The target is a copper-binding protein from Deefgea, and the sequence used may be a single domain of it. Its site is mostly a β-sheet surface, with nearby loops and a short helical stretch.

Target sequence: MHKNLLGSMFLVAGLLLGQVAHAEQAAADEVIMSVAEFEKEQAVVVSVDLATRSVVLAMQNGRTLEFDGIDAKVALDQVKPGDLVNVAGSQAIVLMLHKGGAGMRSIVETSGRDATANGVGTVITRTVRNDIVSVDLKKGEAVVRNVPGEFITIPVPNKDLLARASAGDQLLIVTRIKAVVWGQ

Starting design, a 90-residue minibinder: DELSISEKELKKFLEFIVEEIKKSLKEGKGIKVKVLAEKPKKNPEDPSKGIIELEIELPFSSPDDIDVDEIKIKGADDEEIVEAFKKALQ

Folding the sequences together gives this model.
């Protein structure tokens, strides 16, 4: 018969406490910089690597996307540089404030297949952790030091978040891309 | 100018990376992780700083399938950091 205690444990202990605490903290310390969706954009194949089963695409705006670990069912050996393909997907850029002490300046990028995609799909998350050097509330900007040690000015369009930031905190830039690609 | 990370913060950083990996494994297969980070100082008076660059391939389909002996790590020149990363994955 149903284990009502196990069902209650699932609903109460895992979801309610984590979602409430995370959502409130995330909302207070996060700013959505941009969300972009594209339903069909033509891209050009720049390179194909059959050993790693990867493809690099050039998007119309000049940016590139890399798809790795393409499923063996895809006839990748018939794809060549110069081929036209279709891409659909989304990109979100989020700023996150991490209060307190200097953290490790870093770039961490994870990529993997999108299990829900019908074709060749990827999910890429890139997290850039920068140290905040200064904040300018009037301009709505923060100066940060990146991994190589360069000083970069980042616009922060949320004044409440920027008002809570100070030198010695970290500003995280999180980019998430979900994309699928298919042949013409 | 002393915005460098301590070894204590390195552990927090590795735990963050491990959690991102586990989330990604629940969503897909054949995950690849690229890491570029400021190297922690072993001695506070060491005048030099370095950059850690790692490329990690994880041929697992779920967090429960993780086998640290199957993990491929490229570009690592600090075995202590590599071993700490593998232990954090367990």
């Amino acid at each position: 018969m149903h284990k009502n205690l196990l069902g209650s444990m699932f609903l109460v202990a895992g979801l309610l406490l984590g979602q409430v605490a995370h959502a409130e903290q995330a909302a207070a310390d996060e700013v959505i910089m941009s969300v972009a969706e594209f339903e069909k954009e033509q891209a050009v194949v720049v390179s194909v690597d059959l050993a790693t089963r990867s493809v690099v695409l050039a998007m119309q705006n000049g940016r590139t996307l890399e798809f790795d670990g393409i499923d063996a069912k895809v006839a990748l050996d018939q794809v060549k540089p110069g081929d036209l393909v279709n891409v659909a997907g989304s990109q979100a850029i989020v700023l996150m404030l991490h209060k307190g002490g200097a953290g490790m300046r870093s770039i961490v990028e994870t990529s993997g297949r999108d299990a829900t995609a019908n074709g060749v799909g990827t999910v890429i998350t890139r997290t850039v952790r920068n140290d905040i050097v200064s904040v300018d509330l009037k301009k709505g900007e923060a100066v940060v030091r990146n991994v190589p040690g360069e000083f970069i000015t980042i616009p922060v369009p949320n004044k409440d978040l920027l008002a809570r930031a100070s030198a010695g905190d970290q500003l995280l830039i999180v980019t998430r891309i979900k994309a699928v690609v298919w042949g013409q | 100018d002393e915005l460098s990370i301590s070894e204590k913060e390195l552990k927090k950083f590795l735990e963050f990376i491990v959690e991102e990996i586990k989330k990604s494994l629940k969503e897909g297969k054949g995950i690849k992780v690229k890491v570029l980070a400021e190297k922690p100082k072993k001695n506070p008076e060491d005048p030099s700083k370095g950059i850690i660059e790692l490329e990690i391939e994880l041929p697992f389909s779920s967090p429960d399938d993780i086998d640290v002996d199957e993990i491929k790590i490229k570009g690592a020149d600090d075995e202590e950091i590599v071993e700490a990363f593998k232990k954090a994955l367990q």

The binder's first strand pairs with the target strand running from R105 to S111, while its first helix rests on target M104, S106, V108, T110 and R129. All structures and effects described here come from computation, and none was measured in the laboratory. Each mutant is compared with the working design, the best so far, and its substitutions are kept only if it improves on that design.

The first substitution is I17->E, at a helix position that packs against target V108. Predicted affinity is higher, and this mutant becomes the working design. E17 still touches V108 and adds a salt bridge to target R129, the likely source of the gain. Binder I31 also comes to rest on target T110, while binder I51 leaves target V147.

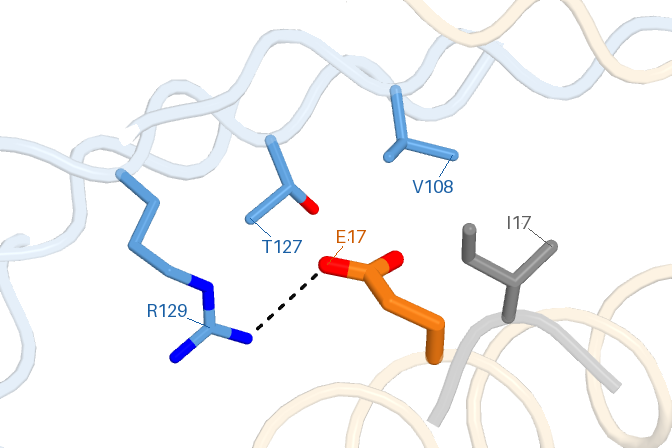
I17->E beside target V108, T127 and R129, with the old side chain gray, the new one orange and target residues blue. Only one of the repeated predictions is pictured each time, with dashes for its possible hydrogen bonds; a bond that most other predictions lack is treated as absent in the text.

E27->N and V35->F are made together. In the helix, E27 has a backbone hydrogen bond with target A115, and in the strand, V35 packs on target V108. The model rates this mutant less likely to bind. Both contacts vanish: N27 only grazes target R113 and A115, and F35 only grazes target I107. Either loss could be responsible.

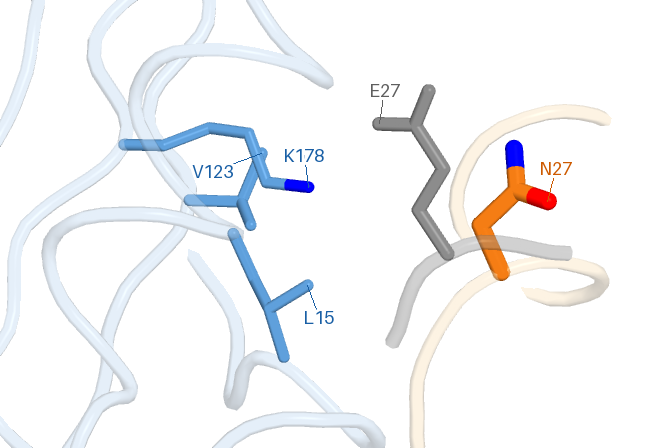
E27->N with target L15, V123 and K178.

G30->T changes a loop glycine that lightly brushes target S111, G112 and R113. Predicted affinity falls. Threonine brushes the same residues, but the binder loses its E27 bond to target A115 and its I31 packing on target T110. The loop may need a backbone shape that glycine adopts more easily.

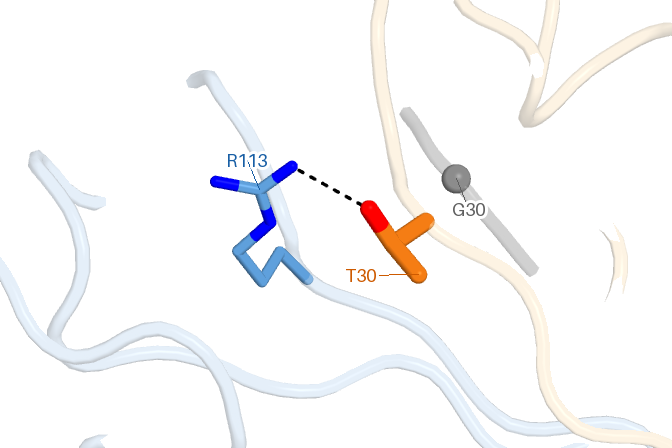
G30->T near target R113.

I21->Y replaces a helix residue in marginal contact with target T110. By the model, binding is far less likely, and no reliable complex emerges. So faint a contact does not explain this, though the larger ring may disturb how the binder's helix and strand fit together.

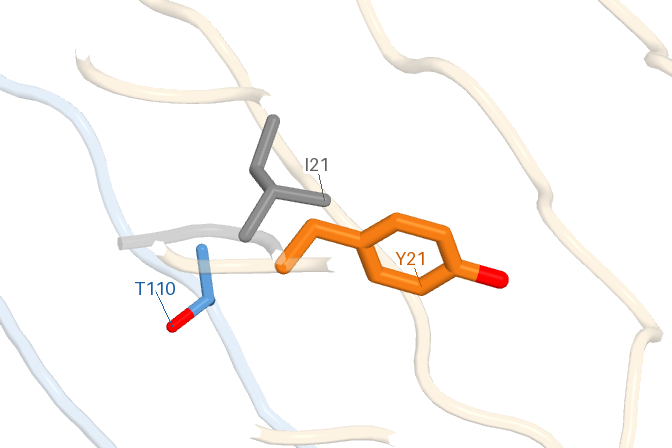
I21->Y beside target T110.

K32->Y alters a strand residue whose backbone hydrogen-bonds to target S111. Predicted affinity is much lower, and the binder cannot be placed with confidence. Tyrosine could in principle make the same backbone bond, so the side chain seems to matter, perhaps through its positive charge near target D68.

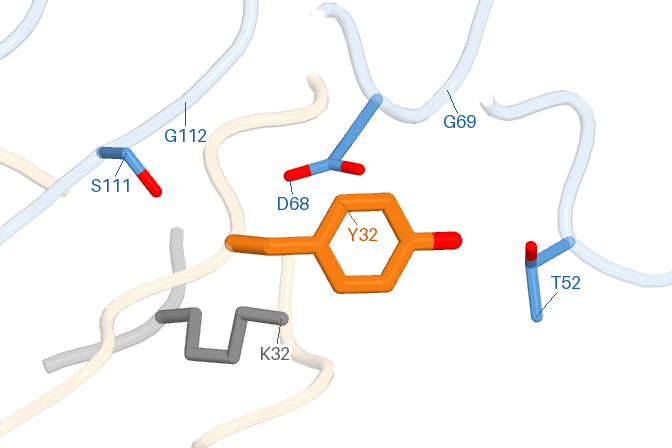
K32->Y among target T52, D68, G69, S111 and G112.

P40->K lies in the loop after the strand, where proline scarcely reaches target G103. The mutant is much less likely to bind in the model, which finds no dependable arrangement. The contacts offer no explanation, but proline's rigidity may help shape this loop.

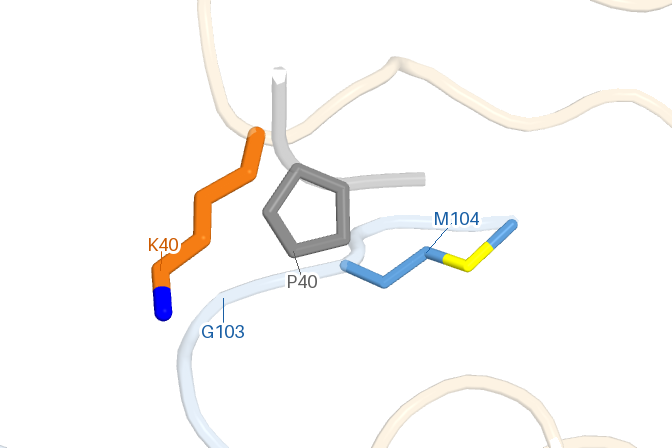
P40->K near target G103 and M104.

F16->K and I31->V are combined. Helix residue F16 lies on target T127 and L172, and strand residue I31 on target T110 and S111. Predicted affinity drops sharply, with no trustworthy placement. A charge on a largely nonpolar patch and a shorter strand side chain could each be costly, and their effects cannot be separated.

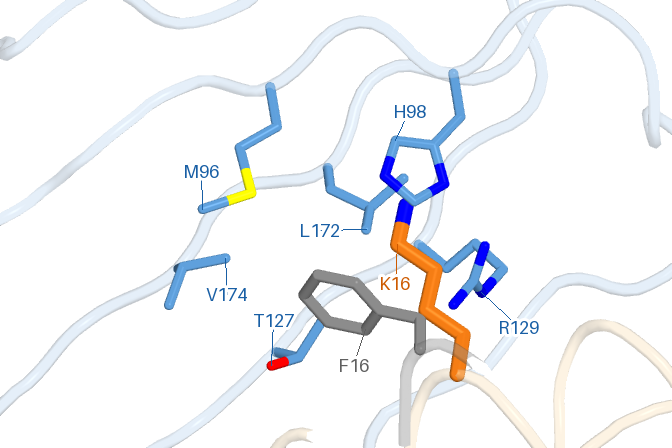
F16->K laid onto the earlier design's pose, with target M96, H98, T127, R129, L172 and V174.

F16->M changes the same phenylalanine, which covers target T127 and L172, on its own. Predicted affinity is lower. Methionine reaches target H98 in place of those two residues, and binder K49 comes near the like-charged target R145. A flexible chain probably covers this patch less well than a broad ring.

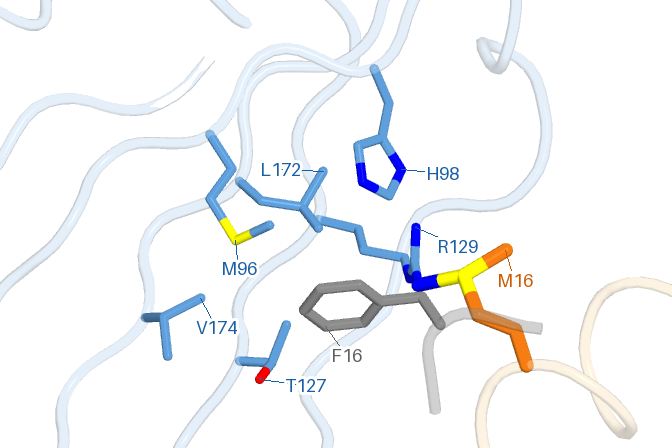
F16->M with target M96, H98, T127, R129, L172 and V174.

E17->Y replaces the glutamate that touches target V108 and pairs with target R129. Binding becomes less likely, according to the model. Tyrosine packs on target S106 and V108, but the salt bridge is gone and the binder shifts. Its I5, E27 and I31 lose contacts, although I31 gains a backbone bond to target S111, and its K29 presses against the like-charged target R176. Added packing apparently cannot replace the charge pair.

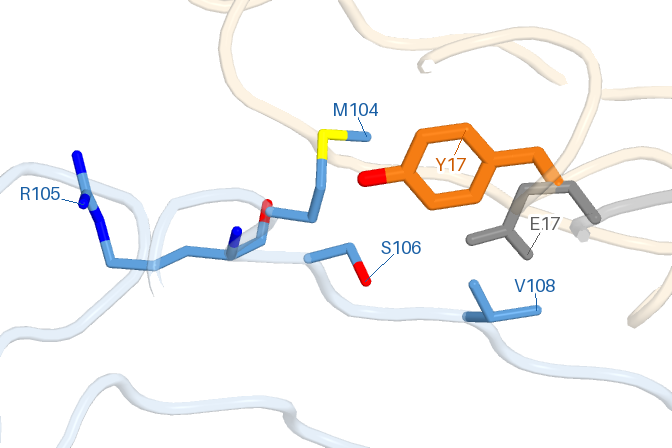
E17->Y with target M104, R105, S106 and V108, the old binder laid onto the new pose.

E17->L is paired with L36->M. E17 contacts target V108 and R129, while strand residue L36 bonds to the backbone of target I107 and packs on I107 and V147. A large fall in predicted affinity follows. M36 keeps the leucine's contacts, whereas L17 keeps only V108. The binder again shifts, bringing its K29 near target R176 and loosening its I5 and E27, despite a new salt bridge from its K34 to target E66. The resemblance to E17->Y points to the lost R129 pairing, though methionine may contribute.

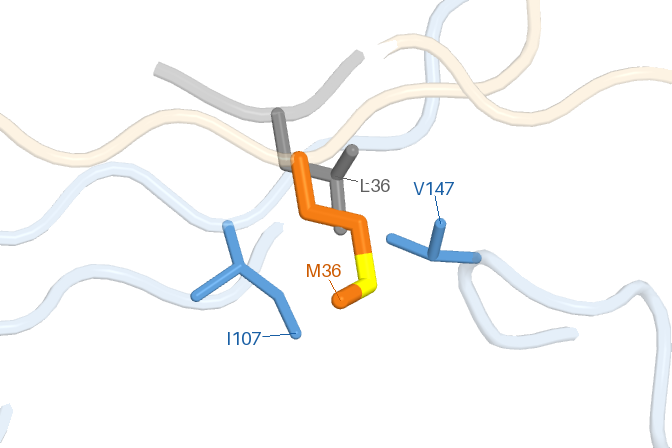
L36->M beside target I107 and V147.

K32->M and V33->A change neighboring strand residues, one backbone-bonded to target S111 and the other packed on target T110. The model finds this mutant far less likely to bind and gives no credible complex. Loss of the lysine's charge, reduced cover over T110, or both may be the cause.

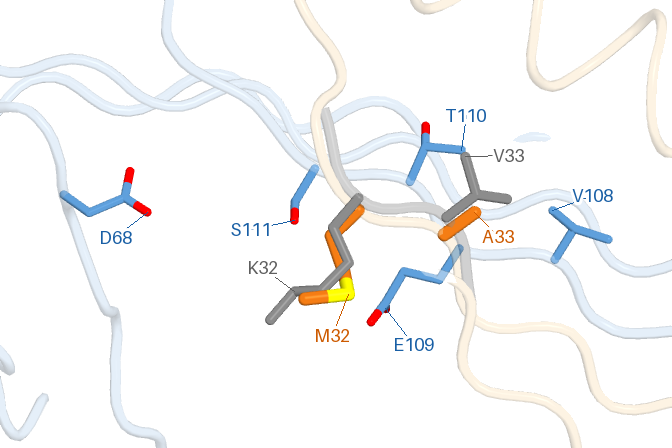
K32->M and V33->A with target D68 and V108 through S111.

K32->E reverses the charge of the residue paired with target S111. Predicted affinity is far lower, and the binder's position is again uncertain. Tyrosine, methionine and glutamate all remove a positive charge near the acidic target E66 and D68. An electrostatic role for lysine would fit all three, although it shows no salt bridge there.

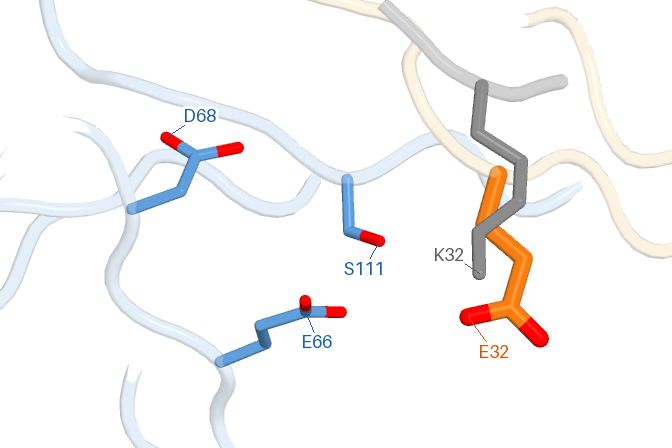
K32->E near target E66, D68 and S111.

E38->V acts at the end of the strand, where glutamate holds target R105 by both a backbone bond and a salt bridge. Modelled binding is much less likely, with no reliable placement. Valine cannot pair with arginine, which suggests that the charge helps secure this end of the strand.

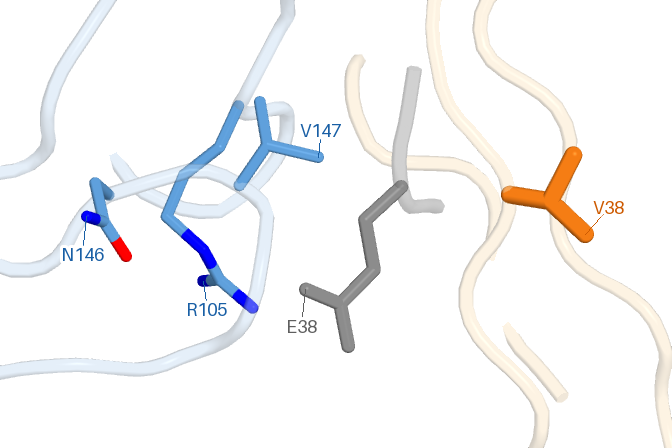
E38->V laid onto the earlier design's pose, with target R105, N146 and V147.

K34->H and V35->I sit in the middle of the strand, where K34 bonds to the backbone of target E109 and V35 packs on target V108. Predicted affinity rises, and both substitutions join E17 in the working design. H34 keeps the backbone bond and adds packing on target H2, while I35 stays on V108 with a slightly larger branched side chain. Either could supply the gain.

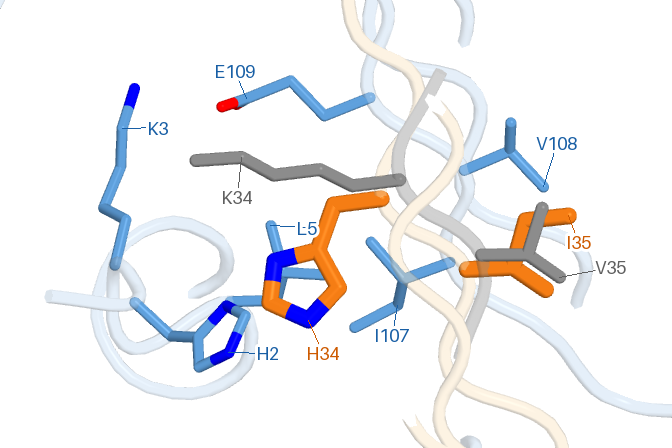
K34->H and V35->I with target H2, K3, L5, I107, V108 and E109.

A76->P changes a loop residue with no persistent target contact. The mutant is far less likely to bind, by the model. Proline makes no steady contact either, yet binder F16 exchanges target T127 for R129, and binder E20 loses a salt bridge to target R176. The effect seems indirect, perhaps a backbone strain passed on to the helix.

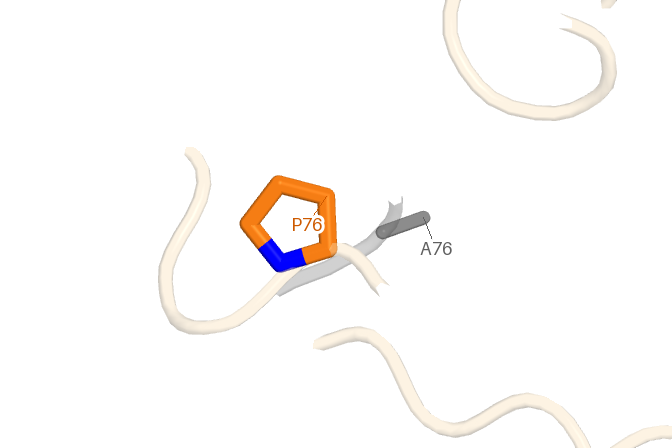
A76->P, with no target residue close enough to draw.

L36->V and E38->D shorten two strand side chains. L36 packs on target L6, I107 and V147, and E38 pairs with target R105. Predicted affinity is much lower. D38 retains the R105 contacts, salt bridge included, but V36 keeps only its backbone bond. Binder F16 also leaves target H98, and binder I31 leaves target S111. Lost leucine packing is the likelier cause, although neither substitution is tested alone.

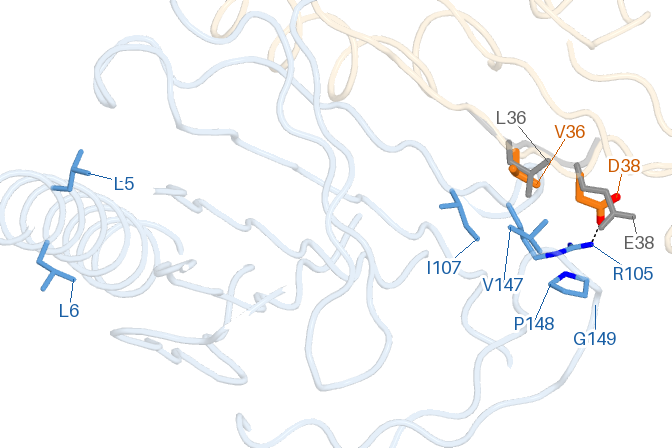
L36->V and E38->D with target L5, L6, R105, I107, V147, P148 and G149.

G30->T is now made in the updated working design, where the glycine skims target S111 and G112. The model gives a lower likelihood of binding. Threonine adds only a faint touch on target R113, to which binder G28 now hydrogen-bonds, but binder F16 loses its packing on target H98, T127 and L172. As before, changing this loop appears to unsettle contacts elsewhere.

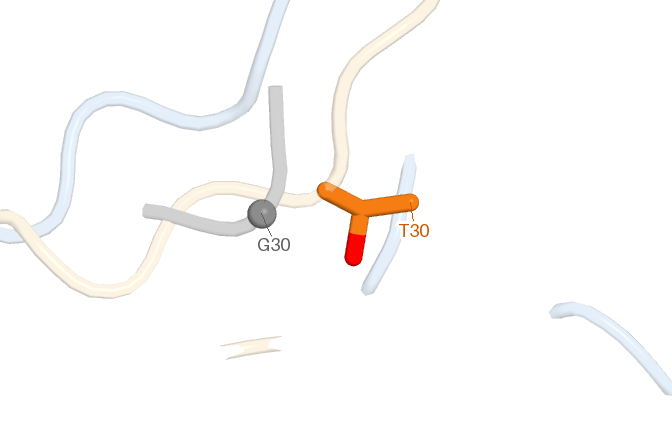
G30->T in the updated design, with no target residue close enough to draw.

The best design overall carries I17->E, K34->H and V35->I. Its predicted affinity is far higher than that of the starting design, and its interface is modelled with confidence.

Final sequence: DELSISEKELKKFLEFEVEEIKKSLKEGKGIKVHILAEKPKKNPEDPSKGIIELEIELPFSSPDDIDVDEIKIKGADDEEIVEAFKKALQ

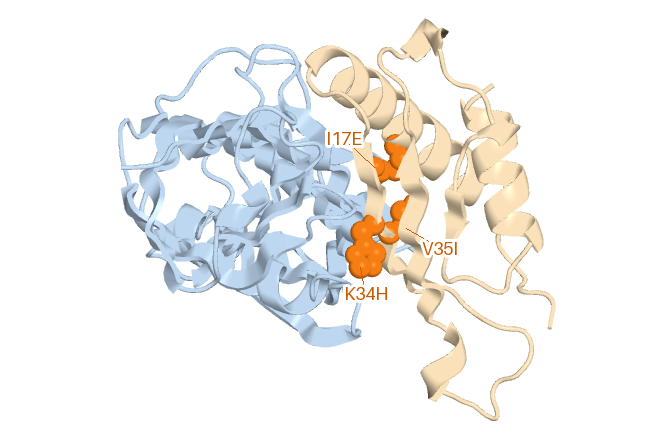
The whole final complex, with the target pale blue, the binder pale orange and the side chains that differ from the start as orange spheres.

The predictions favor a binder that extends the target's sheet, with backbone bonds from its positions 32, 34, 36 and 38 to target S111, E109, I107 and R105. Along this strand they favor lysine at 32, a leucine-sized nonpolar group at 36 for target L6, I107 and V147, and an acidic residue at 38 for target R105. Branched nonpolar residues at 31, 33 and 35 cover target T110 and V108, and histidine at 34, favored together with isoleucine at 35, reaches target H2.

On the binder's helix, the model prefers glutamate at 17 for target R129 and phenylalanine at 16 for target M96, H98, T127 and L172. F13 lies on target M104, S106, V108 and R129, and E20 pairs with target R176, though neither was varied. The predictions argue against removing the charges at 17, 32 or 38, trimming the nonpolar contacts, or placing bulky rings at 21 or 35, although several of these changes were seen only in pairs. They also favor keeping binder G30, P40 and A76, which touch the target little or not at all but probably hold the interface in shape.